Side-chain replacements in a nanobody designed against HUB1

The target is the ubiquitin-like modifier HUB1 from Aspergillus: MITVYVNDRLGTRAAIPCLASDPIKLFKAQVAARIGRDTHEILLKRQGERPFKDFLTLADYSVSNGAQLDL

The starting nanobody, numbered sequentially and not by an antibody scheme, is: QVQLQESGGGLVAAGGSLRLSCAASGNGFRILIMGWYRQAPGKERELVASIFDDDETLYADSVKGRFTISRDNAKNTVYLAMASLKPEDTAVYYCAALAVYRSSSGKYYRNGYIYWGQGTQVTVSS

A model of the two together, with the target as the first chain:
């Protein structure tokens, strides 16, 4: 179990408990539900990088405990 | 708060089948995603299958073609039909649900969390 922080451009920040092996699609649904948005509105990325692909996992992107991702 | 009750685990011979069930109970929630994770001895917990509120499904590559996730929305129950079981499928299987609760304003908003069952043991003998 790890905690990943997600931030949007409107000042929303959420701490999301998850598994590194979780698919990005599942993680995005959890984020969307936490912040009150539709999953298809969510594009996860690191600063300066392309959005994460739904069919990969958090581990595929080397996301570890305490990571910060942009929406 | 949602509570998850798993059933259907047990001992089965290789090549056999089992059907796991997980019922969600409680008041004032909507289930967005239900699914199954598993944890074998000495391994990290991993996703096995999940089903979204639009009935889209995801499967781990290791179970594709052998396992089928389904649900009964009227009962808030998810099922995992496991066929062609192998010894490497031996694990504790955990039900998981992403649930949201109705706010005082009537919206399901900013309160989505993953809830876990207690786990059920599946043992596949050779």
């Amino acid at each position: 179990m790890i905690t990943v922080y997600v931030n949007d451009r409107l000042g929303t920040r959420a701490a999301i408990p998850c598994l590194a092996s979780d698919p990005i699609k599942l993680f995005k649904a959890q984020v969307a539900a936490r912040i009150g948005r539709d999953t298809h509105e969510i594009l996860l990325k690191r600063q300066g990088e392309r959005p994460f692909k739904d069919f990969l996992t958090l581990a595929d992107y080397s996301v570890s405990n305490g990571a910060q991702l942009d929406l | 708060q949602v509570q998850l009750q798993e059933s259907g685990g047990g001992l089965v011979a290789a090549g056999g089948s089992l059907r796991l069930s997980c019922a969600a109970s409680g008041n004032g929630f909507r289930i967005l995603i239900m699914g199954w994770y598993r944890q074998a001895p000495g391994k990290e917990r991993e996703l096995v299958a999940s089903i979204f509120d639009d009935d889209e499904t995801l499967y781990a590559d290791s179970v594709k073609g052998r396992f089928t996730i389904s649900r009964d929305n009227a009962k808030n129950t998810v099922y995992l039909a496991m066929a062609s079981l192998k010894p490497e499928d031996t694990a504790v299987y955990y039900c998981a649900a992403l649930a949201v609760y109705r706010s005082s304003s009537g919206k399901y908003y900013r309160n989505g969390y993953i809830y876990w069952g207690q786990g059920t043991q599946v043992t596949v003998s050779s």

Every structure and every effect described here comes from a computed prediction of the interface, not from a measurement.

In the first trial we take the starting design as the reference and make the replacement R110L, which is predicted to be damaging. In the reference, R110 of the binder's CDR3 loop lies against target I35. Leucine might seem a natural partner for isoleucine, yet the variant cannot be placed on the target with confidence. Arginine's reach or charge may matter, and we keep it.

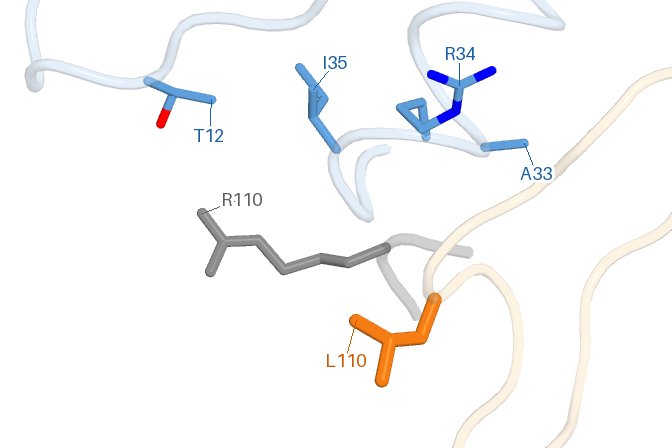
R110L is laid onto the reference pose near target T12, A33, R34 and I35, with the old side chain gray, the new one orange and target residues blue. These views use one predicted model apiece and draw its polar contacts as dashes; a bond that most other predictions lack is treated as absent in the text.

Trial 2, Y113S, leaves predicted binding unchanged. This CDR3 tyrosine rests against target R34, while serine makes no lasting contact. Aromatic rings often pair well with arginine, but this pairing seems to contribute little. The reference stays.

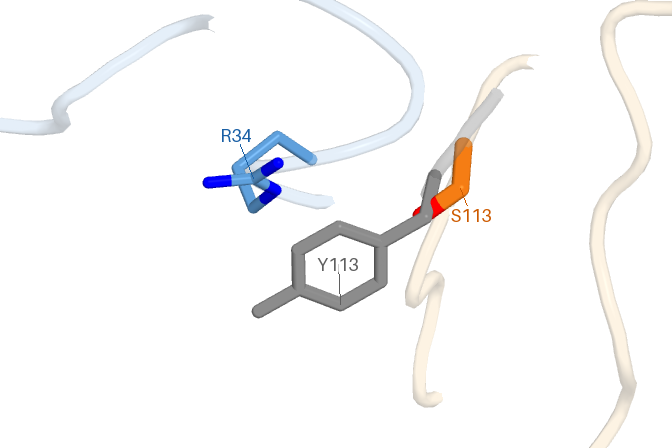
Y113S is shown beside target R34.

Trial 3 brings Y108L, also in CDR3, and it is predicted to be tolerated. Neither side chain holds a steady contact with the target, which fits the lack of effect. We do not carry it forward.

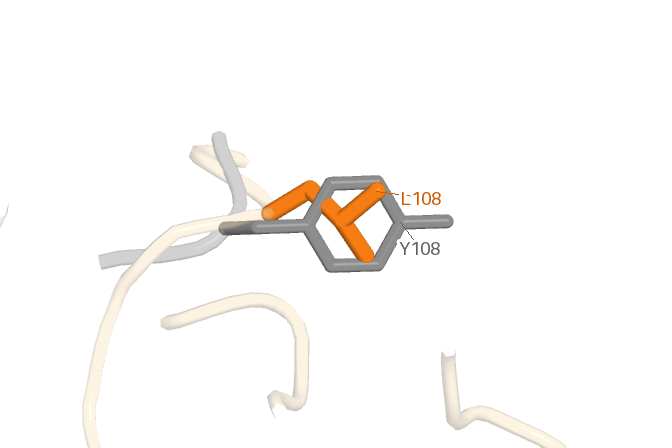
Y108L is shown with no target residue close enough to draw.

Trial 4 combines F52Y, E56D and G112S, and predicted binding is greatly reduced. In the reference's CDR2, F52 lies against target K25 and L26, and E56 forms a salt bridge with K25. In CDR3, G112 makes a backbone hydrogen bond to target R34. The variant has no reliable pose. An added hydroxyl, a shorter acid or the loss of glycine's flexibility could each be responsible, and we discard the set without knowing which.

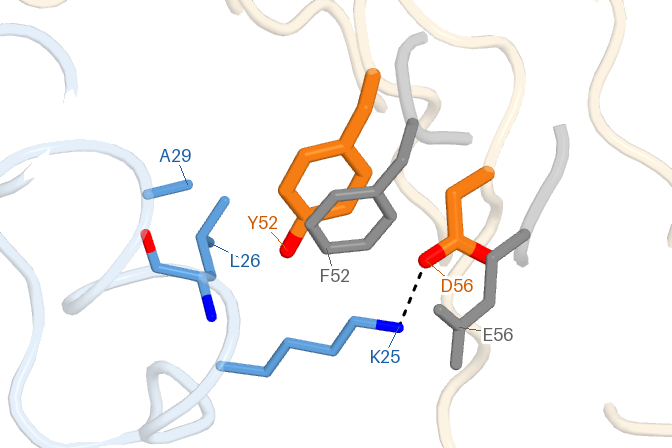
F52Y and E56D appear with target K25, L26 and A29.

With Y113N in trial 5, we expect no real change in binding. Asparagine trades the ring's contact with target R34 for a hydrogen bond to the same residue. The exchange looks about even, so the reference stands.

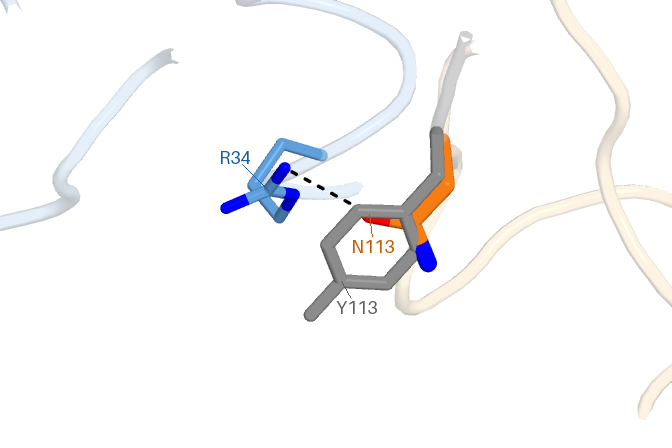
Y113N is drawn next to target R34.

Trial 6, Y113H, is predicted to be tolerated. Histidine does not maintain the tyrosine's contact with target R34, at no apparent cost. With serine, asparagine and histidine all behaving alike, this position seems undemanding. Again the reference stays.

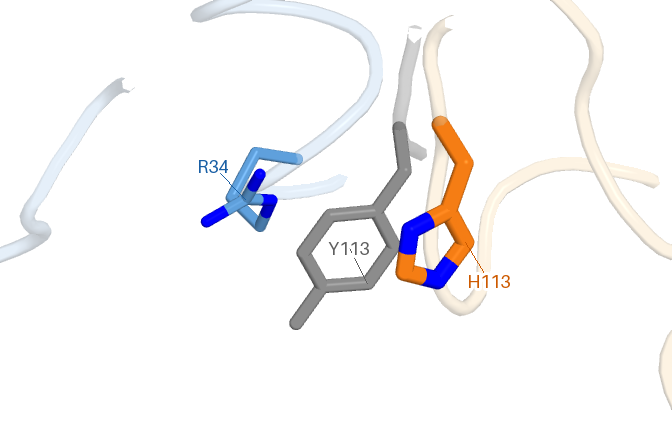
Y113H is seen with target R34.

In trial 7, T57I is expected neither to help nor to hurt. This CDR2 position has no stable contact as threonine or as isoleucine, so the extra hydrophobic surface presumably has nothing on the target to cover. We keep threonine.

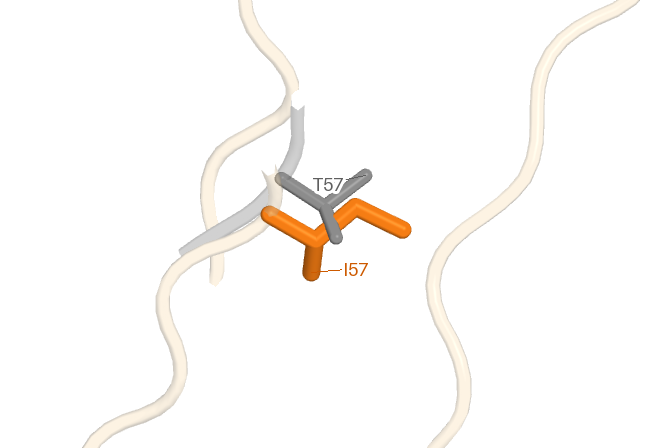
T57I appears with no target residue near enough to include.

Trial 8 is I33A, in CDR1, and predicted binding is improved. The binder's isoleucine presses against target L26, whereas alanine only grazes it. New contacts appear elsewhere: binder L47 meets target S21, binder D54 forms a salt bridge with target K25, and binder L58 reaches target F55. A plausible reading is that the branched side chain was holding the surfaces apart, and trimming it lets them settle together. This design becomes the reference.

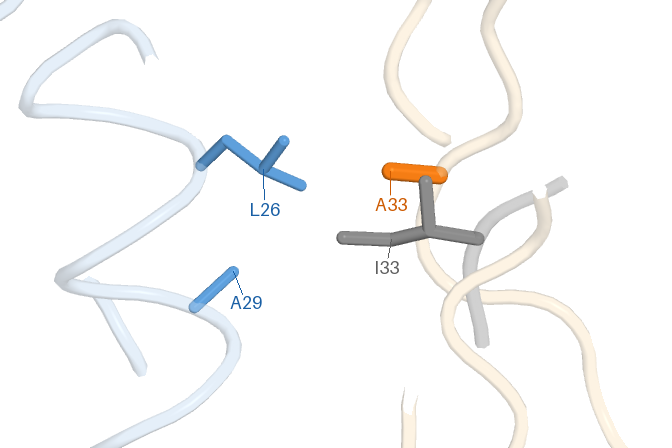
I33A is shown with target L26 and A29.

Trial 9 makes L58V, L98P and Y108L together, a set predicted to be severely damaging. In the reference, binder L58 touches target P23 and F55, binder L98 sits on A29 and Q30 of the target helix, and binder Y108 has no steady partner. No dependable pose emerges for the variant, so we cannot assign the loss to any one replacement. The set is dropped.

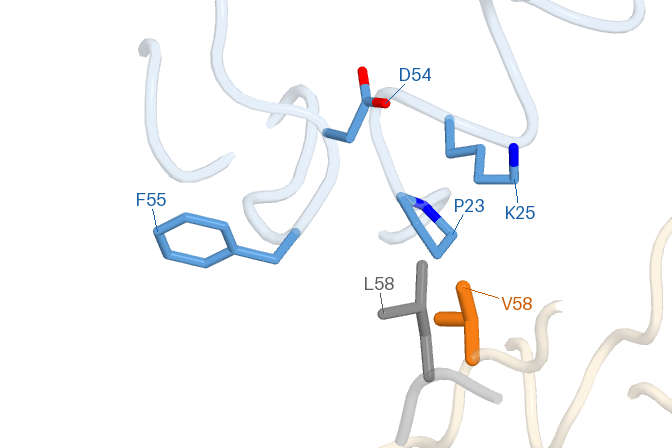
L58V is drawn with target P23, K25, D54 and F55.

In trial 10, L58V alone is expected to hurt binding. At this CDR2 position valine still touches target P23 but loses F55, probably because it is a carbon shorter than leucine. The loss is smaller than in trial 9, suggesting that valine explains only part of that result. Leucine stays.

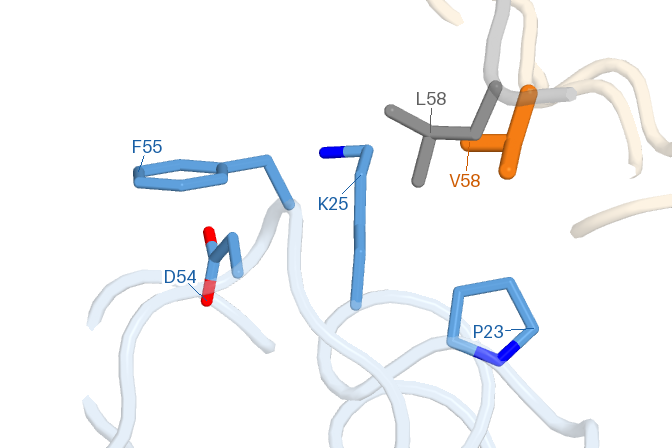
The single replacement L58V appears near target P23, K25, D54 and F55.

Trial 11 puts L98F into CDR3, and predicted binding is reduced. Phenylalanine retains leucine's contacts with target A29 and Q30 and adds L26, while binder W116 picks up target L19. However, binder Y37 no longer nestles against target D22, nor binder E56 against target K25. The larger ring may gain local contact by shifting the rest of the interface. We keep the reference.

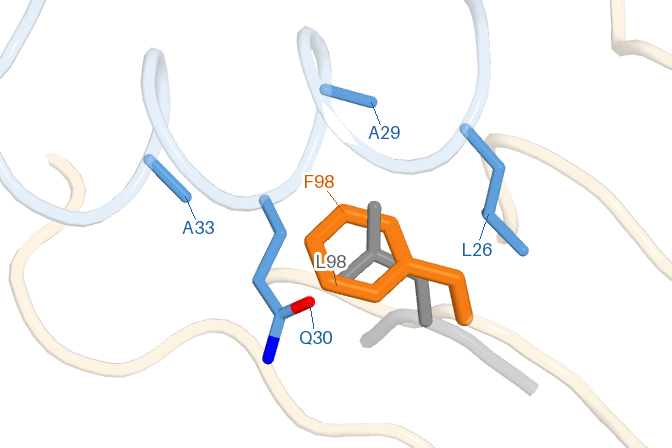
L98F is shown with target L26, A29, Q30 and A33.

Trial 12 applies Y113S to the current reference, where it is predicted to be tolerated. Here the tyrosine only brushes target R34, so little is given up when serine finds no partner. The reference is unchanged.

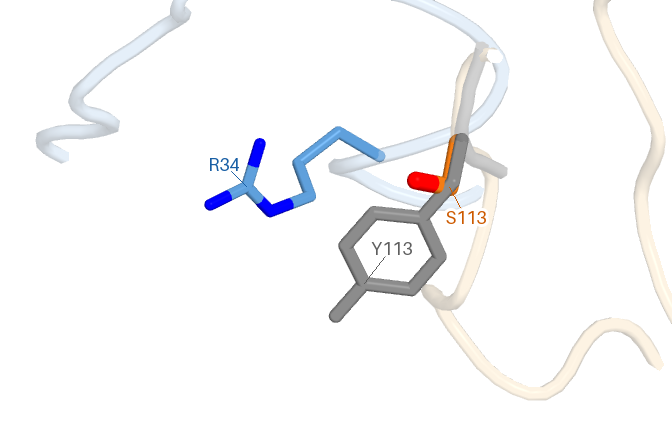
Y113S is pictured alongside target R34.

Trial 13 joins L98P, Y109L and Y113S, all in CDR3, and the combination is predicted to be advantageous. Proline keeps leucine's contacts with target A29 and Q30. Binder Y109 only skimmed target A33, whereas L109 lies against target R37. Position 113 exchanges a faint touch on target R34 for one on target A33. CDR1 also engages: binder R30 forms a salt bridge with target D38, and binder L32 meets target A29 and A32. Meanwhile, binder L47 and L58 let go of target S21 and F55, respectively.

The binder seems to shift toward the target helix and the loop after it, perhaps because CDR3 changes shape. Y113S alone was neutral, but nothing isolates the other replacements, so the credit belongs to the set. L98P was also part of trial 9, which shows how little a combined result says about one member. All three enter the new reference.

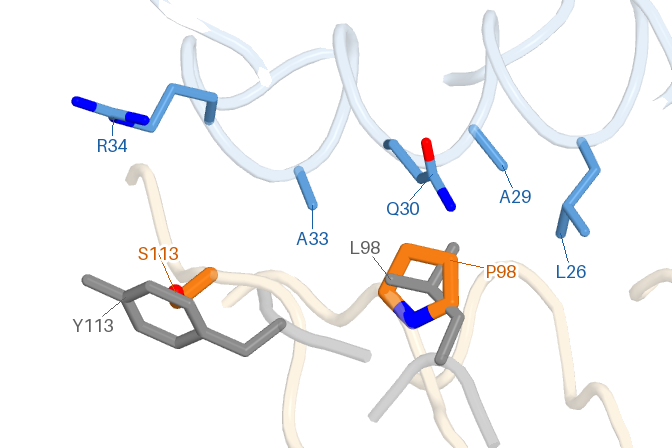
L98P and Y113S are drawn with target L26, A29, Q30, A33 and R34.

In trial 14, Y101R is expected to help binding. Neither residue at this CDR3 position touches the target steadily, so direct contacts do not explain the gain. Further along the loop, binder N111 acquires a backbone-to-backbone hydrogen bond with target R34, which hints at an effect on loop conformation. The variant becomes the reference.

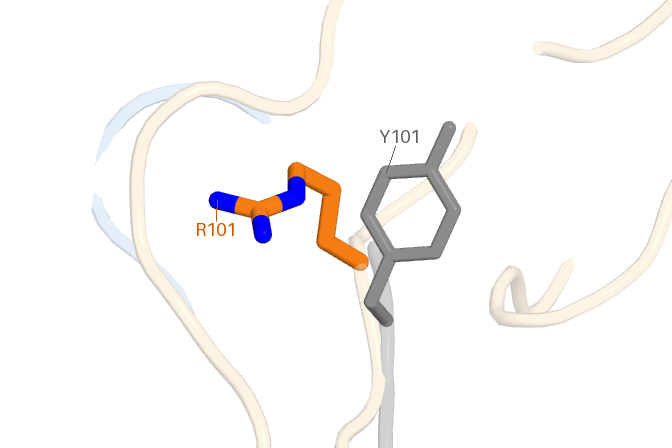
Y101R is shown with no target residue within drawing range.

Trial 15, L109P, is predicted to be strongly damaging. In the current reference the leucine only grazes target A33 and G36, and proline retains the light touch on G36. The larger changes lie elsewhere: binder Y108 loses target D38, and binder Y37 loses target L26. Binder D53 also moves away from the like-charged target D38, evidently without compensating. Proline restricts the backbone and may distort this part of CDR3, so we keep leucine.

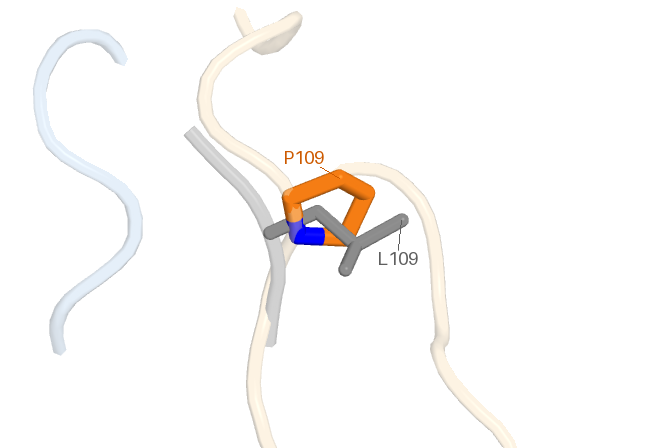
L109P appears without target residues, as none is close enough.

After D53T in trial 16, predicted binding is unchanged. The CDR2 aspartate sits near target D38, where the negative charges should repel, and threonine has no persistent contact. Removing that pairing brings no clear benefit, perhaps because water screens the charges. The reference stands.

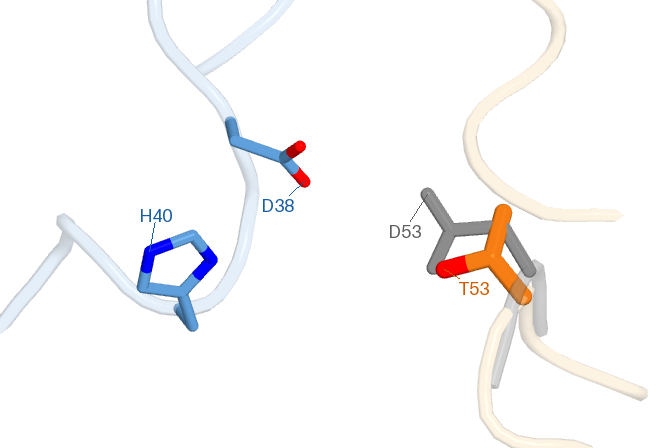
D53T is shown with target D38 and H40.

Trial 17 combines F52L, P98I and I114L, which together are expected to hurt binding badly. At binder position 52, leucine keeps target K25 but loses the ring's contact with L26. Isoleucine at 98 touches target L26, A29 and Q30, just as proline now does. In CDR3, I114 sits against target Q30, which leucine scarcely reaches. Binder E56 gains packing against target K25 and binder D53 leaves target D38, but binder Y37 and Y108 lose target L26 and D38, respectively. All three replacements are nonpolar, so shape is the likelier problem, though we cannot single one out. None is kept.

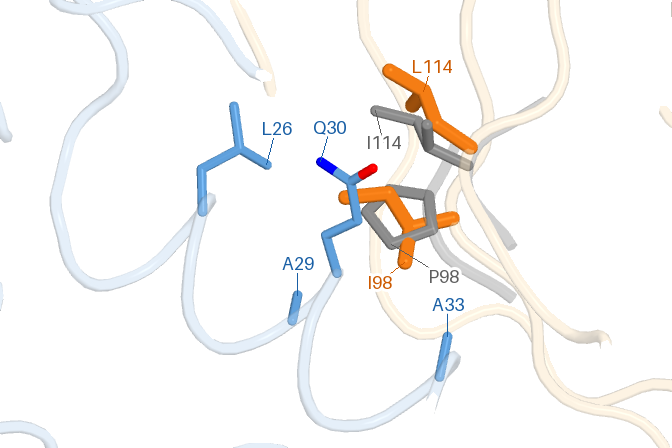
P98I and I114L are seen with target L26, A29, Q30 and A33.

The best design is therefore the reference from trial 14, carrying I33A, L98P, Y101R, Y109L and Y113S. Its predicted binding is greatly improved over the start, and its interface is modelled with confidence.

Its sequence is: QVQLQESGGGLVAAGGSLRLSCAASGNGFRILAMGWYRQAPGKERELVASIFDDDETLYADSVKGRFTISRDNAKNTVYLAMASLKPEDTAVYYCAAPAVRRSSSGKYLRNGSIYWGQGTQVTVSS

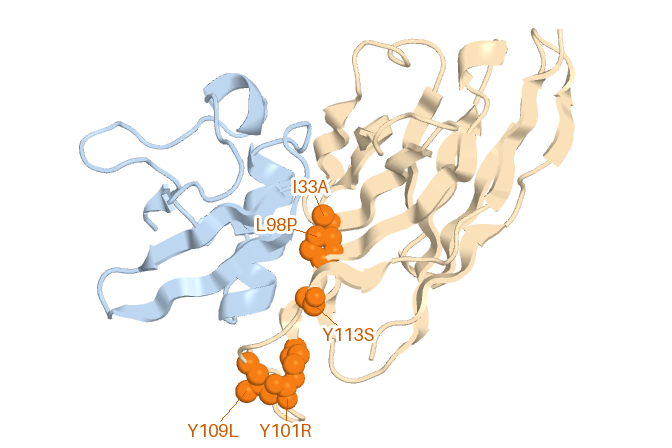
The whole final complex shows the target in pale blue and the binder in pale orange, with side chains that differ from the start as orange spheres.

So what does this target want? The predictions favor a closely fitting nonpolar surface over its helix, from L26 through A29 and Q30 to A33. The binder supplies it with L32, F52, P98, V100 and I114, and does better with a small residue at its own position 33. Beside the helix, framework residues Y37, R45 and L47 cover target L19, D22 and P23, and leucine is preferred to valine at binder position 58. Complementary charges complete the patch, with binder D54 and E56 facing target K25, and binder R30 facing target D38.

At the helix end, the predictions favor a CDR3 that lays Y108 along target G36 to D38, keeps R110 against target I35, and offers the backbone of N111 and G112 for hydrogen bonds to target R34 and A33. Arginine at binder position 101 seems to help indirectly, while positions 53, 57 and 113 accept the replacements tried. The things to avoid are phenylalanine's bulk at 98, proline at 109 and leucine at 110, and even conservative-looking sets of replacements that include F52 call for caution.